# Fitting an antibody to the strands of an Hsp20 protein

How do you grip a surface where greasy side chains sit among charges and exposed backbone? A binder has to cover the nonpolar parts while compensating the polar groups it takes out of water. That is the problem posed by our target, an Hsp20/alpha crystallin family protein from a Bryobacteraceae bacterium.

Here is the target: MARDREHLPLIYQTLGEPATELAWRPAADIYRTPDGWLLKFELAGVEPEDVSIHVQGCTLTISGVRRDRLADGELRHYSMEISYSRFHRSIQLPSPIDGGSLDVKFHNGILLVRVKNQQEGK

And here is the starting antibody Fv: VH: EVQLVQSGAEVKKPGESLRISCKGSGYTFIFNPFEWVRQMPGKGLEWMGDIYLYNSNTTYSPSFQGHVTISADKSISTAYLQWSSLKASDTAMYYCARWVPSSDDDIMYWGQGTLVTVSS VL: DIVMTQTPLSLPVTPGEPASISCKSSQSLDDSDLGLIFFTWYLQKPGQSPQLLIYWGSERASGVPDRFSGSGSGTDFTLKISRVEAEDVGVYYCQNDLSSPYTFGQGTKLEIK

Folding the sequences together gives this model.
């Protein structure tokens, strides 16, 4: 069943406040490779099916949602630092990548995006 | 449940055209390529090329460039391998494969194979 | 093109004994800055499609028993099976994952003797 729809940011953070967009920003490492780039995004607790990747020009953008699977309504909050909400991160690279090819892996909470620049072999 | 399902076995004569298919199902992820691999009878695996559904980028092994066409239909998550004029040397098993990230598993899926027999 | 050379091509083993398969590439498949190895092992059991065993040189794929281990770097890679079982028979292939064409080795046929 295809459910690959655009992820929407959360509009509200708390009851009674004006609607705001709340998104956490995953940490990222960027490596140059012989054929392009390797991008690492720290997405602990995120499911691969909840990740969207968009490439335009020199920009790679990831977005999605991190869901709290422990929530059952009986827990009282004491100290909450982990964001269980939508996330968004854009990476601007020094050259265009929208003609390239993307290989994606998800391993140990790390999203690995291998960007292979334009096809060299005819 | 993730699957790669290939079209059925084919028996053809030299000079005939053929298109075989590999349909992915059970996932929503559109990145990572569909890869085509040939195995001639009694021989090893040969990487033929790949295609990325989201932008139709296609790469061929030099050994297969100009001899086959790799294409795709993104709307049905299907990759194709096509010959305009088959030769007896095209007799082989053809596999498709794809890496699909899901639920923290590092999984590469393979189709069941399509046996193509070309004989006069 | 990166040439992948496997040895041995035929490997008869006694059940319960260890097995070792070598694969050499014509150029380095690792990136010292990344710590990644662009090298993969597969098993094709008789009458079946290939299946992934090891990727990135040493990472076992989901569902692969821990008796399988991959090691090596640069141009020299090894697949070890600590105790061969009957279901391990088949042909083992290595593959270059660094650059197109993503070439395979010739295969190593593991048989029970």

Every structure and binding outcome here is a computed prediction, and none comes from an experiment. Residues are numbered sequentially along each chain. Each mutant is made from, and compared with, the running best, initially this starting design.

## Heavy-chain CDR-H3 and the light-chain rim

Consider heavy-chain D106M with light-chain L34M. Predicted affinity is sharply lowered. Heavy-chain D106 only brushes target F106 and H107, while light-chain L34, in CDR-L1, rests against target Y31 and L38. Flexible methionines replace a charge and a branched side chain, but the mutant has no reliable pose to tell us which matters.

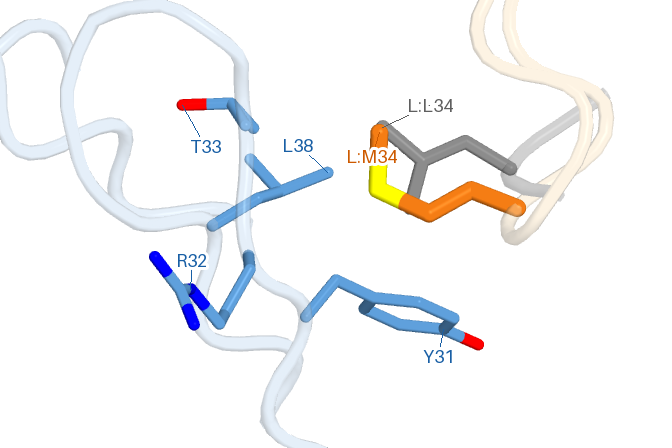
Light-chain L34M beside target Y31 and L38, with the old side chain gray, the new one orange and target residues blue. Here and below, any dashes link polar atoms that lie close in one sampled model; the text goes by what most predictions agree on, which may be fewer bonds.

For light-chain D33W/E59Q, we'd expect weaker binding than the running best's. The aspartate grazes target Y31, and the tryptophan merely grazes Y31 and R32. In CDR-L2, glutamine keeps the glutamate's hydrogen bond and packing with target H107. Such similar contacts don't explain the loss.

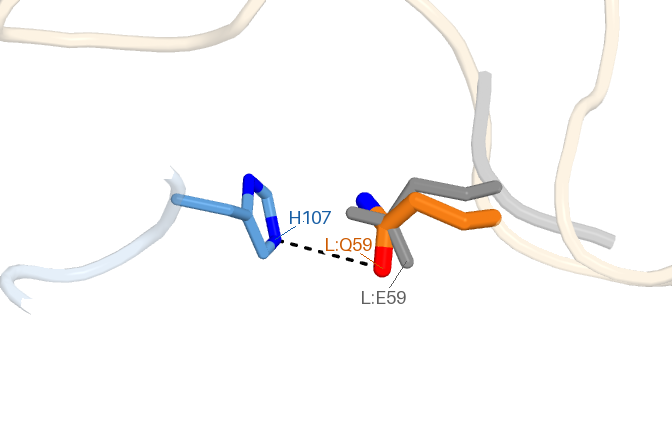
Light-chain E59Q next to target H107.

## Along the target's strands

Here's what heavy-chain N57F/W99A does: it greatly lowers predicted affinity. In CDR-H2, N57 hydrogen-bonds to target S101 and the backbone of G99 and G100, and in CDR-H3, W99 lies against target K105. The mutant can't be placed confidently, but phenylalanine cannot make those bonds and alanine offers little surface, so either could be costly.

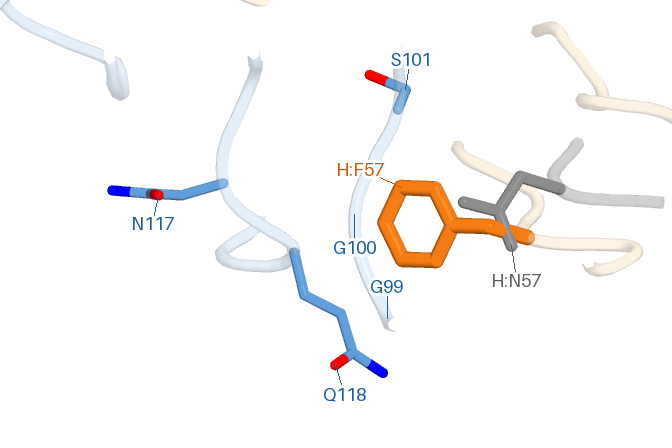
Heavy-chain N57F near target G99, G100 and S101.

If the binder takes on heavy-chain N32R and light-chain L34I, its engagement will likely be badly impaired. Heavy-chain N32, in CDR-H1, nestles against target D103 and V104 and hydrogen-bonds to the V104 backbone. Arginine may be too long for that spot, though without a trustworthy pose we can't clear the isoleucine near target Y31 and L38.

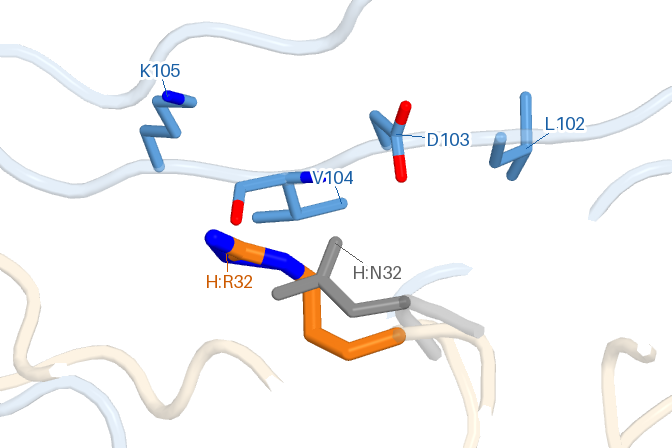
Heavy-chain N32R along target L102 through K105.

The complex bearing light-chain W56D/Y102E is likely looser than with the running best. In CDR-L2, W56 covers target K105, H107 and L112, and aspartate trades all that for a salt bridge to K105. In CDR-L3, Y102 hydrogen-bonds to target K116, which glutamate scarcely reaches. Heavy-chain W99 also loses its packing on target K105, and light-chain E59 its hydrogen bond to target H107. Facing these lysines with acids seems a poor exchange for the aromatic rings.

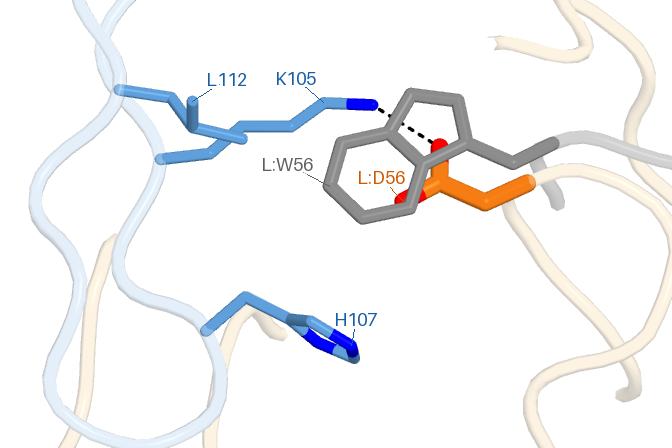
Light-chain W56D with target K105, H107 and L112.

Modelled with the target, heavy-chain W99A/D106G is seemingly a much weaker binder, with no dependable pose. CDR-H3 gives up its ring against target K105 and a glancing contact with F106 and H107. Both mutants carrying W99A fare badly, which casts suspicion on it, although glycine could also slacken the loop.

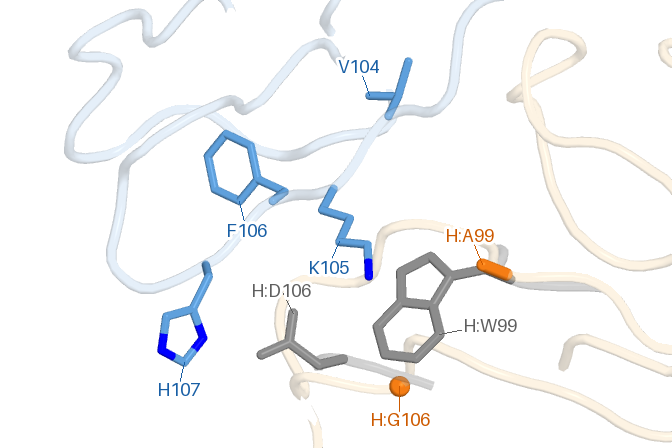
Heavy-chain W99A/D106G opposite target V104 through H107.

Now take light-chain D97A/Y102W. Computed affinity falls steeply, and the binding geometry is uncertain. Light-chain D97 bonds to target R114 through its own backbone, which alanine retains, so any harm there may come through loop shape. Tryptophan, meanwhile, lacks the hydroxyl that tyrosine can offer target K116.

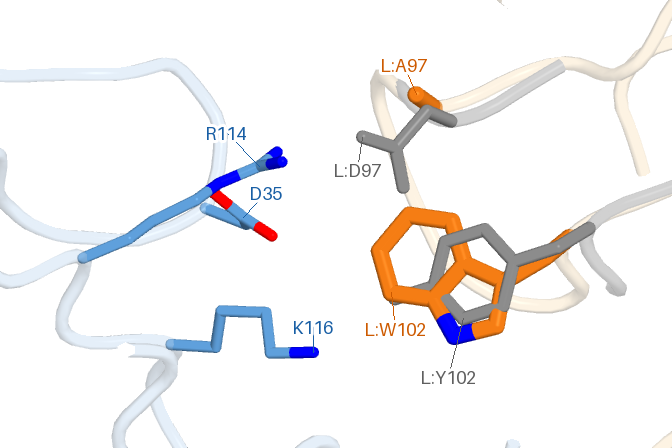
Light-chain D97A/Y102W near target D35, R114 and K116.

## The heavy-chain loops and their neighbours

For heavy-chain Y52R/S102Y, we'd expect far weaker binding. Y52, in CDR-H2, lies across target S101, L102 and D103 and hydrogen-bonds to D103 and K116, while heavy-chain S102 just skims target P48. Arginine might be repelled by target K116, or the new tyrosine might crowd CDR-H3. No convincing pose emerges to decide it.

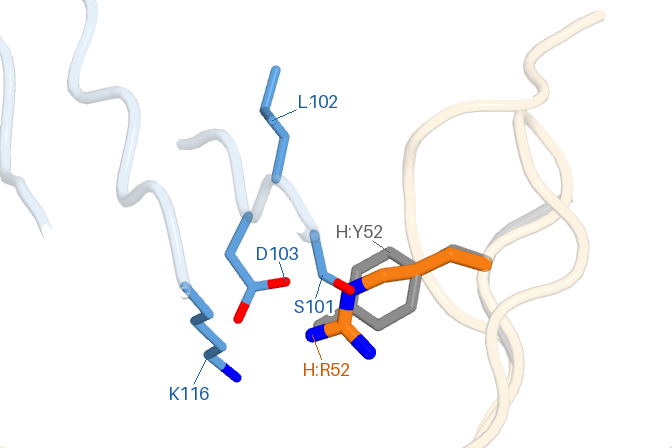
Heavy-chain Y52R, laid onto the earlier design's pose, with target S101, L102, D103 and K116.

What does heavy-chain F29L/P33L do? It cuts predicted affinity severely. In CDR-H1, F29 sits against target I53 and V104, and P33 hardly meets target D103. Leucine keeps the first position greasy, but at the second it removes a backbone restraint that may shape the loop. With the mutant's placement unresolved, that remains a guess.

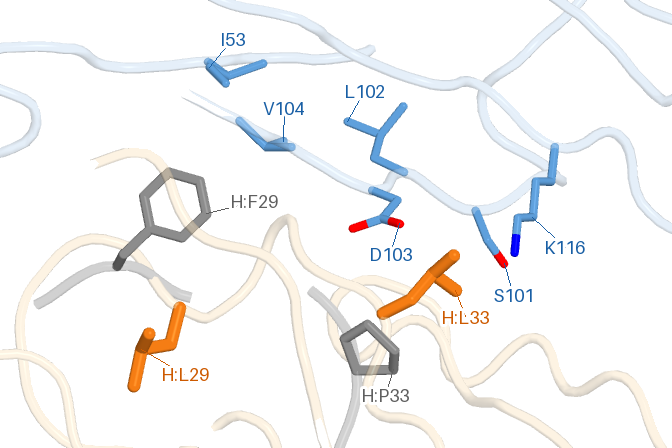
Heavy-chain F29L/P33L near target I53, D103 and V104.

Give the binder heavy-chain N32Y and light-chain D97Q, and engagement will likely suffer greatly. The original residues hydrogen-bond to the target's V104 backbone and to R114, respectively, and their replacements can't be located with confidence. Both large substitutes for heavy-chain N32 accompany big losses, suggesting a tight space, though neither is tested alone.

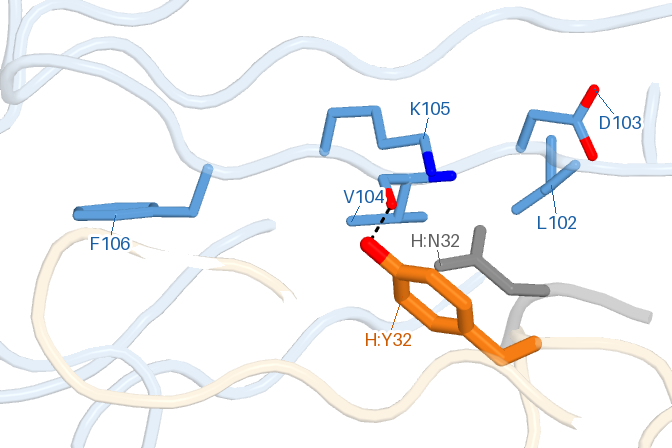
Heavy-chain N32Y beside target L102 through F106.

With heavy-chain P33L/S103L, the complex is likely far looser, and its arrangement is unclear. Neither original residue does much directly: P33 grazes target D103, and S103, in CDR-H3, grazes target E47 and P48. Losing the proline is again a suspect, as is putting a greasy leucine beside an acid.

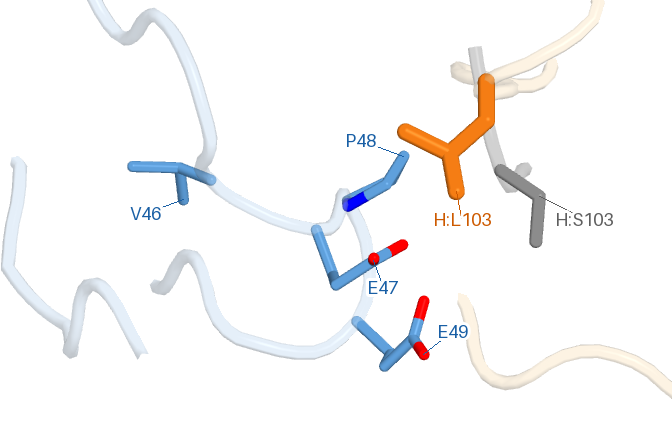
Heavy-chain S103L by target E47, P48 and E49.

Heavy-chain S103R/D106N, modelled in the complex, is seemingly a stronger binder. Where serine hardly reached, arginine lies against target E47 and forms a salt bridge with it. Asparagine turns the aspartate's faint contact into packing against target K105 and a hydrogen bond to the F106 backbone. Both changes plausibly help, and we can't divide the credit.

The neighbours shift too. Heavy-chain F31 exchanges target L102 and V104 for S52, heavy-chain N55 bonds to the target D98 backbone, heavy-chain N57 settles against target G100, and heavy-chain Y52 loses its bond to target D103. This mutant becomes the running best, and both substitutions carry forward.

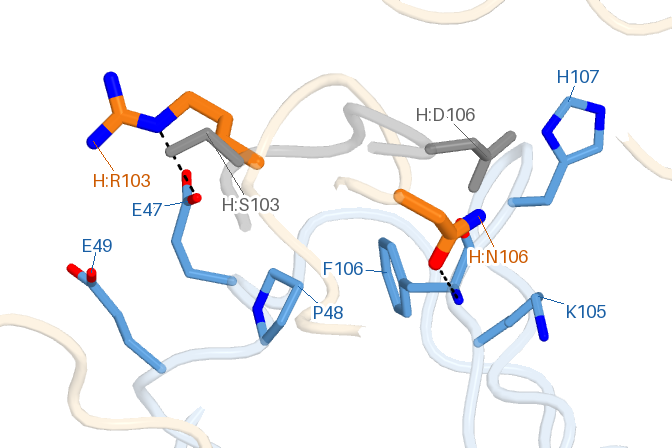
Heavy-chain S103R/D106N with target E47, P48, K105 and F106.

Consider heavy-chain F29A/Y52S. Relative to the new running best, predicted affinity is about unchanged. F29 now rests on target P48 and V104, and Y52 on target S101 and L102, whereas the small replacements only skim P48 and S101. Heavy-chain Y54 picks up target V55, and heavy-chain N57 swaps packing on target G100 for a bond to the G99 backbone, perhaps compensating. Both rings seem dispensable here, so their loss alone may not explain the earlier declines. The substitutions are not kept.

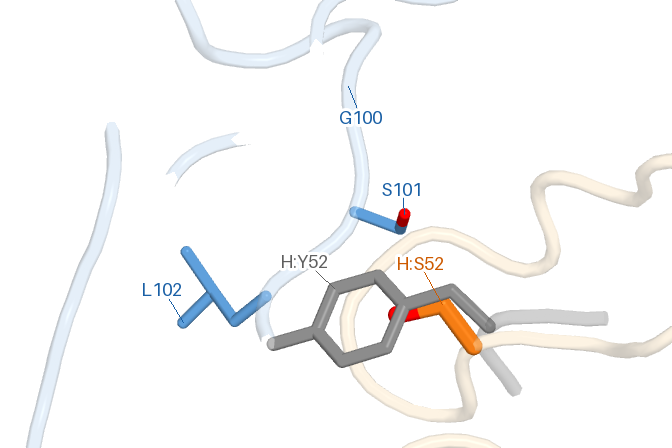
Heavy-chain Y52S next to target G100, S101 and L102.

For heavy-chain T28K/N106Y, we'd expect much weaker binding, and no pose is convincing. T28, in CDR-H1, has no consistent contact, while N106 engages target K105 and the F106 backbone. A bulky ring may not fit where the amide does, though the lysine could contribute.

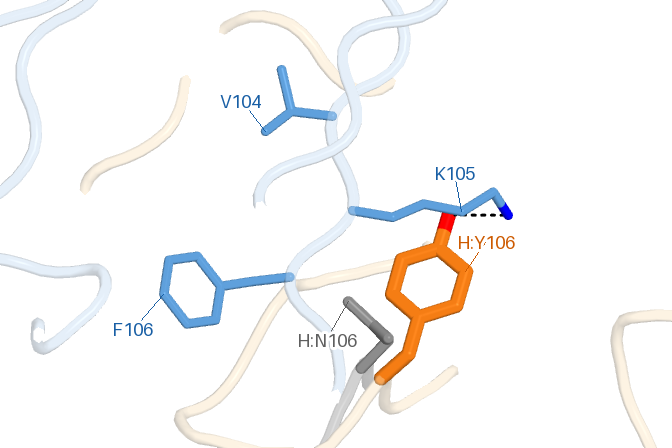
Heavy-chain N106Y against target V104, K105 and F106.

## Across the heavy-chain and light-chain faces

Here's what heavy-chain W99V with light-chain E59S does: it lowers computed affinity a great deal. The tryptophan's packing against target K105 and the glutamate's against target H107 both dwindle to a touch. The neighbouring heavy-chain contacts that shifted with S103R/D106N also revert. The shorter side chains apparently fail to span the gap, and every mutant lacking this tryptophan has fared badly.

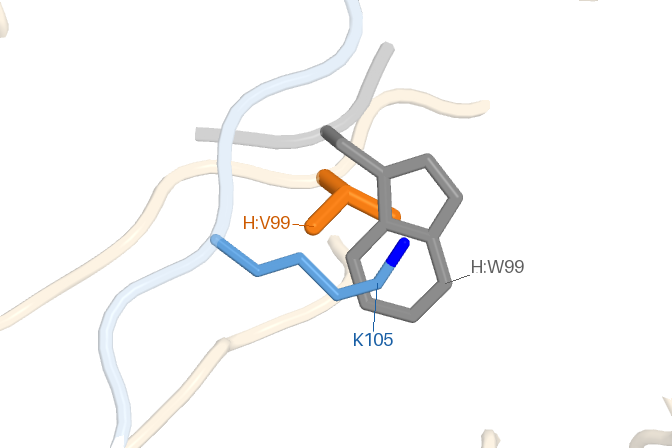
Heavy-chain W99V facing target K105.

If the binder takes on heavy-chain D50Y and light-chain L98N, its engagement will likely be impaired. In CDR-H2, the aspartate only brushes target K116, while tyrosine packs against and hydrogen-bonds to target S101. In CDR-L3, asparagine keeps the leucine's backbone bond to target R114. Heavy-chain N55 and N57 rearrange their contacts along target D98 to G100, and heavy-chain R103 gains target G45. The contacts offer no clear reason for the decline.

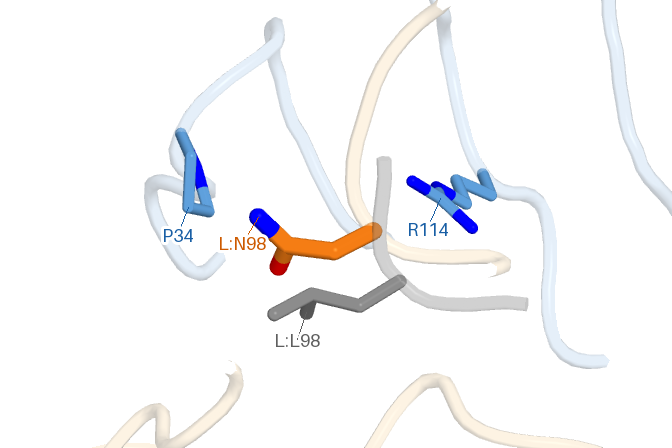
Light-chain L98N near target P34 and R114.

The complex bearing heavy-chain Y54F and light-chain L34V is likely tighter than with the running best. In this background, neither tyrosine nor phenylalanine at that CDR-H2 position holds a steady contact, and valine meets target Y31 and L38 just as leucine does. The compact valine may fit more comfortably, but the contacts don't explain the gain or assign it. Both substitutions are kept.

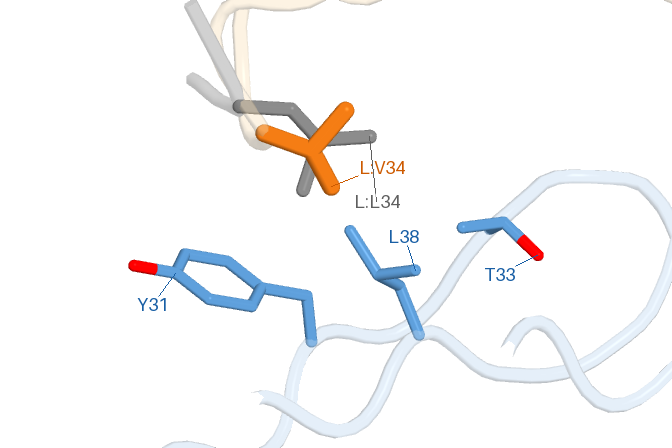
Light-chain L34V beside target Y31, T33 and L38.

## The whole interface

The overall best design carries heavy-chain Y54F/S103R/D106N and light-chain L34V. It is predicted to bind far better than the start, with a confidently modelled interface.

Its sequence is: VH: EVQLVQSGAEVKKPGESLRISCKGSGYTFIFNPFEWVRQMPGKGLEWMGDIYLFNSNTTYSPSFQGHVTISADKSISTAYLQWSSLKASDTAMYYCARWVPSRDDNIMYWGQGTLVTVSS VL: DIVMTQTPLSLPVTPGEPASISCKSSQSLDDSDVGLIFFTWYLQKPGQSPQLLIYWGSERASGVPDRFSGSGSGTDFTLKISRVEAEDVGVYYCQNDLSSPYTFGQGTKLEIK

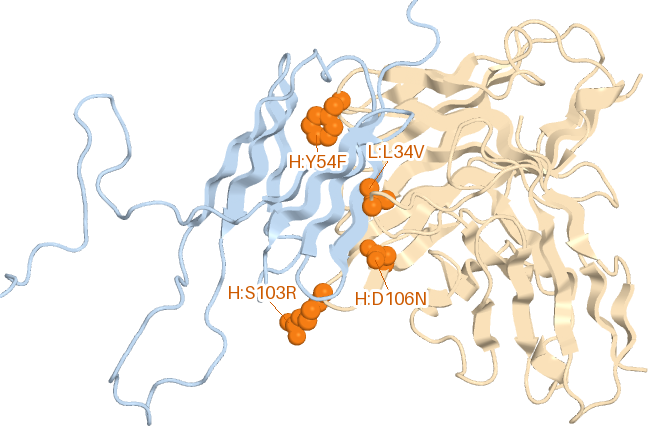
The final complex, with the target pale blue, the binder pale orange and side chains that differ from the start as orange spheres.

So what does this target want? Since substitutions always come in pairs here, single-position preferences are inferences. The predictions favor broad aromatic surfaces around target K105 and H107, supplied by heavy-chain W99 and light-chain W56. They favor small amides at heavy-chain 32 and 106, bonding to the target backbone at V104 and F106, and a long positive side chain at heavy-chain 103, reaching target E47.

Around that core, they favor a compact hydrophobe at light-chain 34 against target Y31 and L38, a tyrosine at light-chain 102 for target K116, and a CDR-L3 backbone positioned for target R114. Heavy-chain N55 and N57 supply polar partners for the target's D98 to G100 loop, while heavy-chain 29 and 52 can shrink together at little predicted cost.

The predictions argue against shrinking those tryptophans, putting bulk in place of the backbone-binding asparagines, replacing heavy-chain P33 with leucine, and trading an aromatic ring for an acid merely because a target lysine is nearby.